# Reading a minibinder's interface with methionyl-tRNA formyltransferase

The starting design is a 77-residue minibinder that lays its eighth strand alongside a strand of its target, methionyl-tRNA formyltransferase from Youngiibacter. All structures and outcomes here are computed rather than measured, so read every effect on binding as a prediction.

Target sequence: MDWDEAEHDVRKLYDAWIDGWNSKDAGAMAEICDENCTIIGFDGSVMRGRAEVHSTLEGIFSNNPTGRYVKSVRAVGFPADGIAIIDSVVGMVLRGKSDINPSVNAVQSMVAVNREHGWRILHFQNTPAAYHGRPLESEKLTEELRMLIPDAWYFEKN

Starting design: MVEFDGFVAVADAEKNEVKVESEKGRVVYIPPSDKPIEFDGYKFRVREVEENGRVVYSLYVETPSGRRFVFDVRPEN

Here is the predicted structure of the unmutated complex.
Amino acid sequence: MDWDEAEHDVRKLYDAWIDGWNSKDAGAMAEICDENCTIIGFDGSVMRGRAEVHSTLEGIFSNNPTGRYVKSVRAVGFPADGIAIIDSVVGMVLRGKSDINPSVNAVQSMVAVNREHGWRILHFQNTPAAYHGRPLESEKLTEELRMLIPDAWYFEKN
Amino acid sequence: MVEFDGFVAVADAEKNEVKVESEKGRVVYIPPSDKPIEFDGYKFRVREVEENGRVVYSLYVETPSGRRFVFDVRPEN
């Protein structure tokens, strides 16, 4: 089973995506996208292609006090050679706060493809974890994500 | 707890194992190992990893049709 290297690389791709957001680094985030990527945001917005990802994220980071994600990968699947799917959940600590804001918890799906130059994001969906009519499930998710906040963040108050 | 293809997987950090239960109630207990086991036509293997100072069990699954998954199973305690 030689998928250990692919699993490692794909997890690092997802780490780089989240780290890019947390560092407000639009260039780093765009660089790991496939040129034919589709990125679907929390609000239903859509970015298509690496250039639009770069310019849109630059605008977002320049104009908004974006928060930082904590992440919890749930699964990595390999439906075919050179294709991987990561399922993850995330919570956000808003700028100036110390705790998860449950209203922006999300379920994320990332489709990665292995190209000549390595793994790239082909498709990404950032879906609100609404849990309509199920507040206990929302609270459980928030509690799980709360445990993933780095200790250092409490002292930074970002 | 993780659910996939009718299985339920639960991690126990005290016993250092993942319990996998099939739809028909058959159960296997899988400690971390480099050797996969076969159960109901699936191949399972568990690795112990660390996430933010806590233990996580990566459950590697190969289905009878050859599909491959890694599920991160987090102990509830």
């Amino acid at each position: 089973m030689d998928w250990d290297e692919a699993e490692h690389d794909v997890r690092k791709l997802y780490d780089a995506w989240i780290d890019g957001w947390n560092s407000k680094d639009a260039g780093a985030m765009a660089e790991i996208c496939d040129e034919n990527c589709t990125i679907i945001g929390f609000d239903g917005s859509v970015m298509r292609g690496r250039a639009e990802v770069h310019s849109t994220l630059e605008g977002i980071f320049s104009n908004n006090p974006t928060g930082r994600y904590v992440k919890s990968v749930r699964a990595v699947g390999f439906p075919a050679d050179g294709i991987a799917i990561i399922d993850s959940v995330v919570g956000m600590v808003l700028r100036g706060k110390s705790d998860i804001n449950p209203s922006v918890n999300a379920v994320q799906s990332m489709v990665a493809v292995n190209r000549e130059h390595g793994w790239r994001i082909l498709h990404f969906q950032n879906t609100p974890a609404a849990y309509h009519g199920r507040p206990l499930e929302s609270e459980k998710l928030t509690e799980e994500l709360r445990m993933l906040i780095p200790d250092a963040w409490y002292f930074e108050k970002n | 707890m993780v659910e996939f293809d009718g299985f339920v997987a639960v991690a126990d950090a005290e016993k250092n194992e993942v319990k996998v239960e099939s739809e028909k109630g058959r159960v296997v207990y899988i400690p971390p190992s480099d050797k996969p086991i076969e159960f109901d036509g699936y191949k399972f293997r568990v690795r112990e990893v660390e996430e933010n100072g806590r233990v996580v069990y990566s459950l590697y699954v190969e289905t009878p049709s050859g599909r491959r998954f890694v599920f991160d199973v987090r102990p509830e305690n």

Binder residues Arg68, Val70 and Asp72 form backbone hydrogen bonds with target Phe78, Val76 and Arg74, respectively. Binder strands 6 and 7 face the target's Trp3 and a helix bearing Asp4, Glu7 and Arg11, while the turn between them reaches target Met147 and Leu148. Each variant makes one substitution in the current lead, the best design so far, which is initially the starting design.

## An outlying loop and the face toward the target's N-terminus

Binder Lys15 sits in a loop with no steady target contact. Is binding enhanced by p.Lys15Arg? No, it is predicted to be essentially unaltered. Arginine keeps the charge and likewise finds no partner.

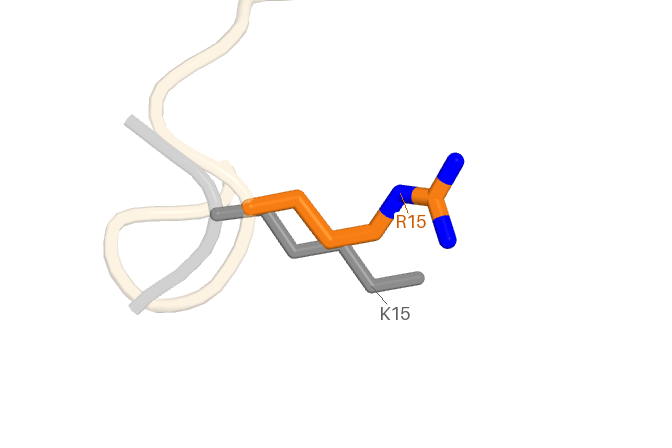
The p.Lys15Arg site, with the old side chain gray and the new one orange; target residues would be blue, but none is close enough to draw. Throughout, dashed lines are the polar contacts of just the one model drawn; the text follows the consensus of the predictions, so the two can differ.

Binder Arg47, on strand 6, forms a salt bridge with target Asp4. Does p.Arg47Tyr hurt or help? It hurts predicted binding badly. Tyrosine makes no steady contact, and binder Tyr60 loses its hold on target Trp3 and Glu7. Removing a positive charge and adding a bulky ring may unsettle the whole patch.

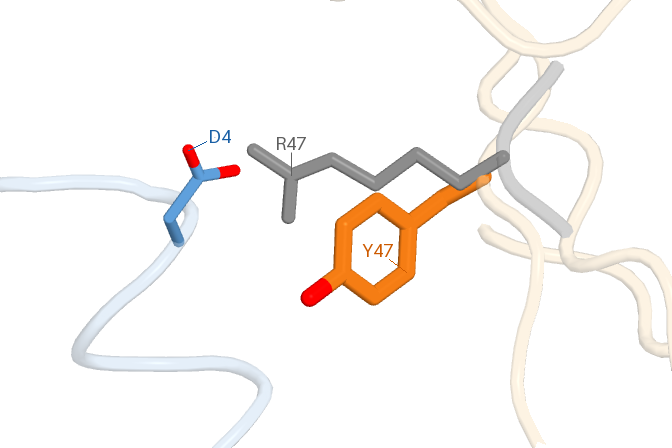
The p.Arg47Tyr substitution beside target Asp4.

Binder Glu62, on strand 7, only grazes target Met1. Does p.Glu62Leu cost us anything? No, modelled binding holds. Leucine brushes target Trp3 and binder Pro36 now meets target Met1, but these contacts seem too marginal to earn the variant the lead.

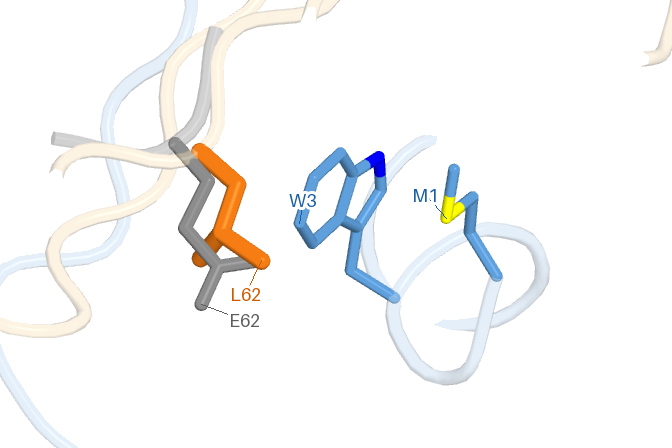
The p.Glu62Leu substitution with target Met1 and Trp3.

Return to binder Arg47 and its bridge to target Asp4. Does p.Arg47Glu strengthen or weaken the complex? It is predicted to weaken it. Glutamate makes no steady contact, and its negative charge is probably unwelcome near the aspartate.

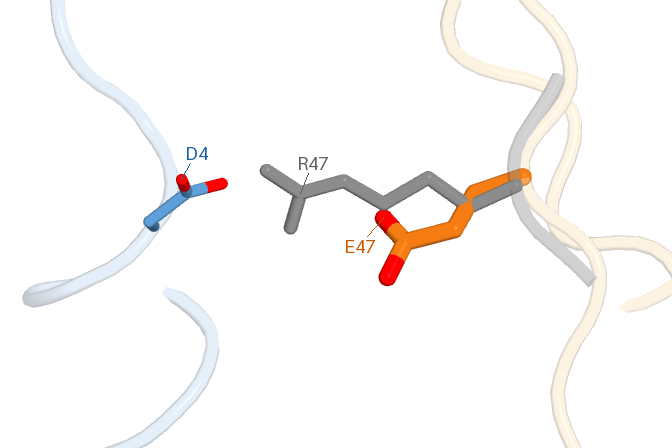
The p.Arg47Glu substitution beside target Asp4.

## The paired strand and its neighbors

Binder Arg74, in the loop after strand 8, lies against target Ser72 and hydrogen bonds to it and to the backbone of target Val73. It also sits near the like charge of the target's own Arg74. How would a version differing only by p.Arg74Glu compare? Its predicted affinity is much lower.

Glutamate only skims target Ser72 and Arg74, and binder Glu51 and Arg54 lose their contacts with target Leu148 and Met147. Arginine's reach and hydrogen bond donors apparently outweigh any repulsion.

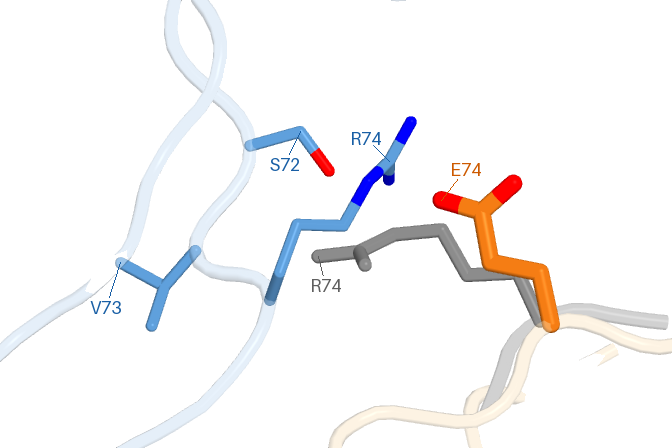
The p.Arg74Glu substitution with target Ser72, Val73 and Arg74.

Binder Val70, on strand 8, rests against target Trp3 and Glu7 while its backbone pairs with target Val76. Is binding enhanced by p.Val70Thr? No, it is predicted to be greatly diminished. Threonine keeps the backbone pairing and hydrogen bonds to Glu7, but loses the Trp3 contact, and binder Tyr60 lets go of Glu7. The new hydroxyl may compete with the tyrosine for that carboxylate.

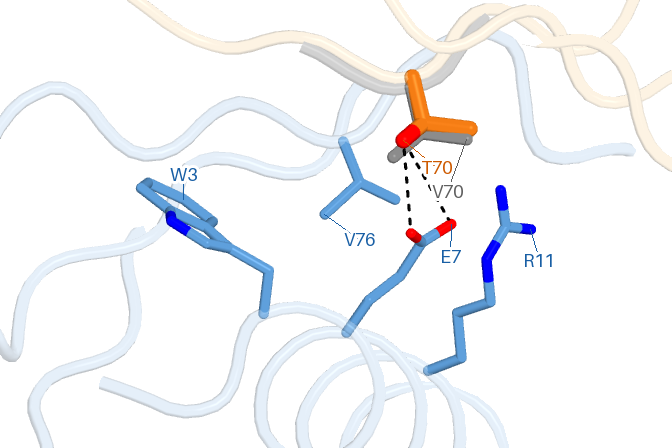
The p.Val70Thr substitution among target Trp3, Glu7, Arg11 and Val76.

Binder Arg47 still bridges to target Asp4 in the current lead. Does p.Arg47Lys hurt or help? Neither, by prediction, although lysine forms no steady bridge. Taken with the tyrosine and glutamate results, this suggests that positive charge near Asp4 matters more than one particular contact.

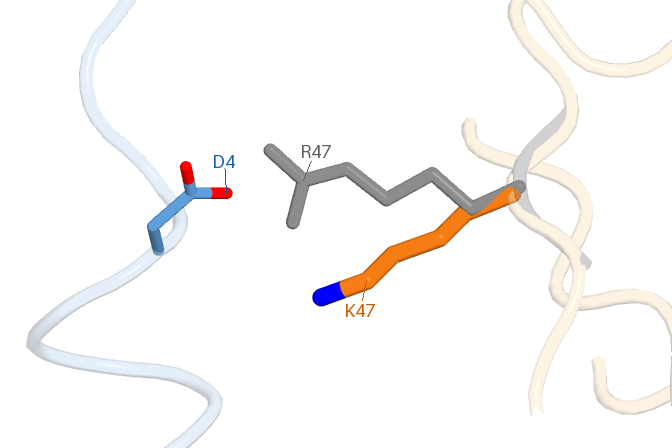
The p.Arg47Lys substitution beside target Asp4.

Binder Ser58, on strand 7, lies just within reach of target Arg11. Does p.Ser58His cost us anything? No, it gains predicted binding and becomes the current lead. Histidine settles against Arg11, and binder Asp72 picks up a contact with target Val73, though binder Arg54 leaves target Met147. The ring probably fills space that serine left empty.

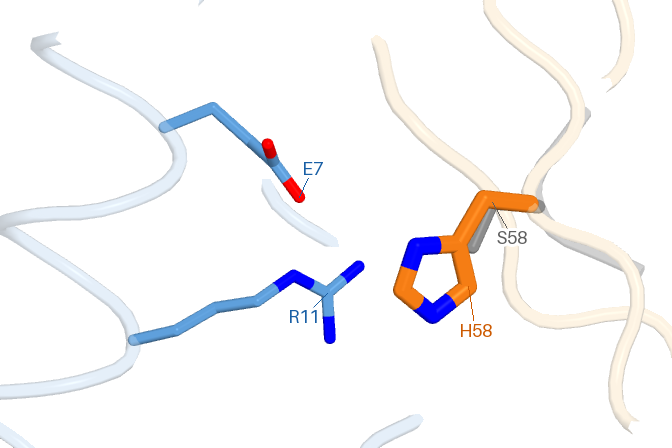
The p.Ser58His substitution with target Glu7 and Arg11.

Binder Arg68, on strand 8, touches target Trp3 and Phe78 and pairs with the Phe78 backbone. Does p.Arg68Lys strengthen or weaken the complex? It does neither in the model. Lysine gives up the packing against Phe78 but keeps the Trp3 contact and backbone bond, which seem to suffice.

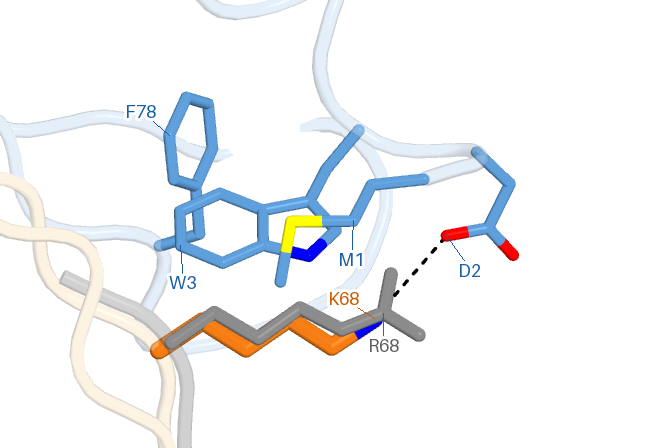
The p.Arg68Lys substitution with target Met1, Asp2, Trp3 and Phe78.

## The turn beside target Leu148

In the current lead, binder Asn52 hydrogen bonds to the backbone of target Leu148. Imagine changing only this residue, with p.Asn52Asp: how would affinity compare? It is expected to be comparable. Aspartate only brushes Leu148, and binder Glu51 loses its contact there too, so this turn seems to contribute little.

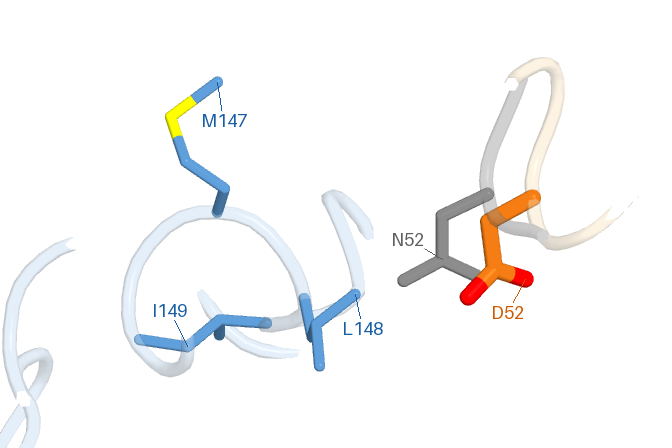
The p.Asn52Asp substitution with target Met147, Leu148 and Ile149.

## Around target Trp3 and Glu7

Binder Tyr60, on strand 7, leans on target Trp3 and Glu7 and hydrogen bonds to the latter. Is binding enhanced by p.Tyr60Lys? Yes, the prediction improves, and this variant takes the lead with His58 retained.

Lysine lies against target Met1 and Trp3 and forms salt bridges with both Asp4 and Glu7. Binder Asn52 also gains a hydrogen bond to the backbone of target Met147. Lysine likely suits this spot because its hydrocarbon stem can cover the tryptophan while its charged tip serves both acids.

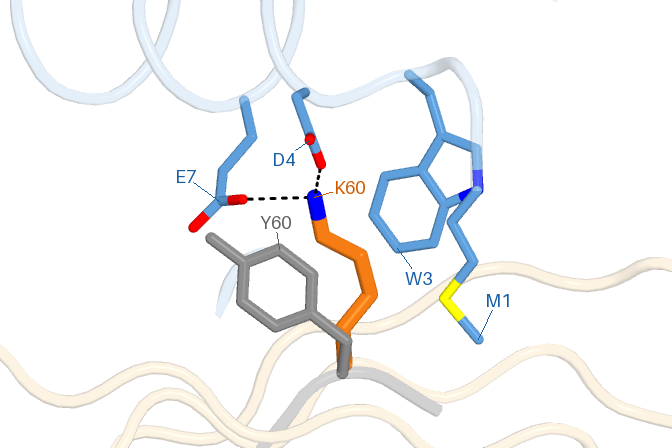
The p.Tyr60Lys substitution with target Met1, Trp3, Asp4 and Glu7.

In this new lead, binder Arg68 touches target Trp3 and pairs with the backbone of target Phe78. Does p.Arg68Lys hurt or help now? Neither, according to the model. Lysine keeps both interactions, which probably explains the tie. Farther off, binder Asn52 trades the backbone of target Met147 for that of Leu148, and binder Glu51 loses touch with Leu148.

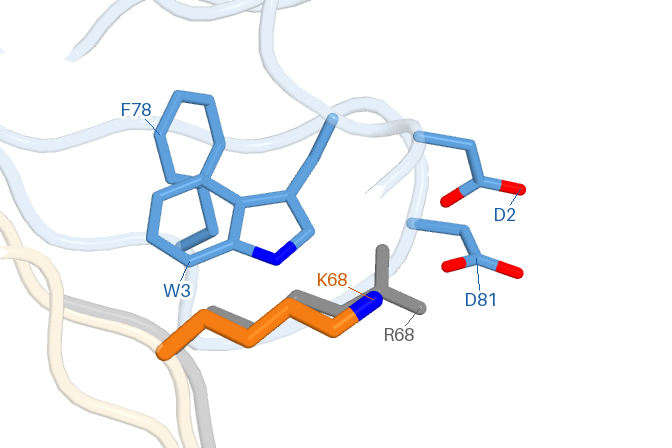
The p.Arg68Lys substitution with target Asp2, Trp3, Phe78 and Asp81.

Binder Val70 still meets target Trp3, Glu7 and the Val76 backbone. Does p.Val70Thr cost us anything in this background? No, predicted binding holds, though the lead stays unchanged. Threonine again loses Trp3 and hydrogen bonds to Glu7, but the binder's other contacts survive. Lys60 may share Glu7 more readily than tyrosine did, although His58 has also arrived since the earlier test. A substitution's effect can depend on its neighbors.

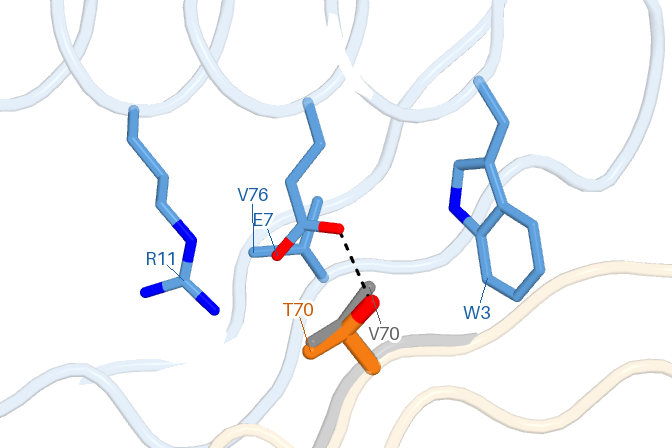
The p.Val70Thr substitution, in the lead carrying His58 and Lys60, among target Trp3, Glu7, Arg11 and Val76.

## The margins of the interface

The binder's own Met1 has no lasting contact with the target. Does p.Met1Ser strengthen or weaken the complex? The prediction says neither. Serine also stays clear of the target, so the change has little to act on.

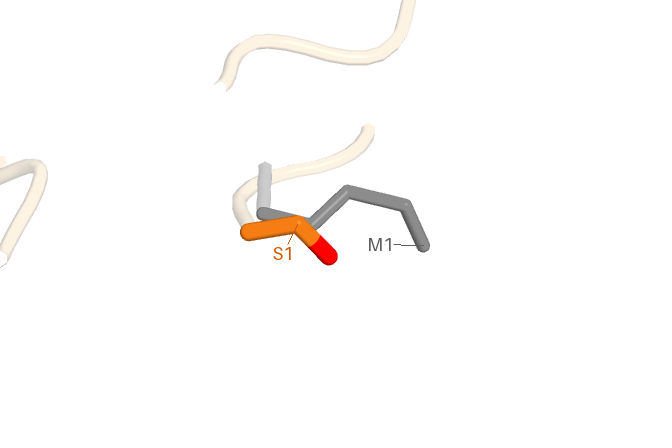
The binder's p.Met1Ser substitution, with no target residue near enough to draw.

Binder Arg67, on strand 8, has no steady partner on the target. How would a version differing only by p.Arg67Leu compare? Its computed affinity is roughly unchanged. Leucine does rest against target Pro79, but this peripheral hydrophobic contact apparently adds little.

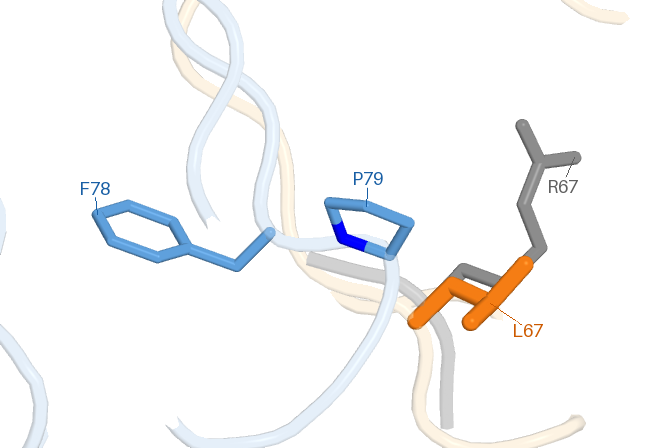
The p.Arg67Leu substitution with target Phe78 and Pro79.

Binder Val55, on strand 7, makes no consistent target contact. Is binding enhanced by p.Val55Ile? No, it is modelled as essentially unaltered. The slightly larger side chain still does not engage the target.

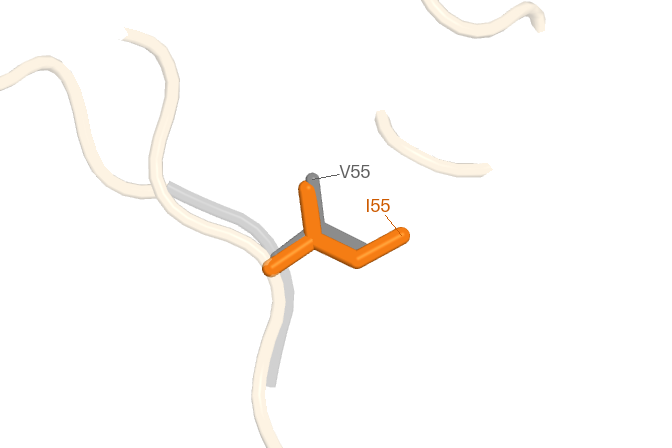
The p.Val55Ile substitution, with no target residue near enough to draw.

## What this target wants from a binder

The best design carries just p.Ser58His and p.Tyr60Lys. Its predicted binding is far better than the starting design's, and its interface is modelled with confidence.

Final design: MVEFDGFVAVADAEKNEVKVESEKGRVVYIPPSDKPIEFDGYKFRVREVEENGRVVYHLKVETPSGRRFVFDVRPEN

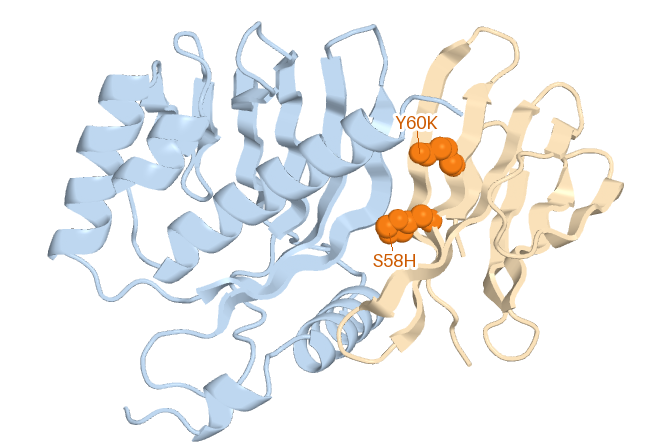
The whole final complex, with the target pale blue, the binder pale orange and the side chains that differ from the start as orange spheres.

The predictions favor a binder that keeps its strand pairing through positions 68, 70 and 72, with Asp72 also bridging to target Arg11. They favor positive charge facing target Asp4 and Glu7: Lys60 reaching both while covering Trp3, arginine or lysine at 47, and the untested Arg45 also bridging to Asp4. Histidine is preferred to serine at binder position 58, against target Arg11, and arginine to glutamate at binder position 74, beside target Ser72 and Val73.

Valine is the safer choice at binder position 70, since threonine is tolerated only in the design with His58 and Lys60. Position 68 accepts arginine or lysine, and the substitutions tried at binder positions 1, 15, 52, 55, 62 and 67 make little predicted difference. The predictions argue against tyrosine or glutamate at 47, glutamate at 74, and threonine at 70 in the starting design, where Tyr60 relies on target Glu7.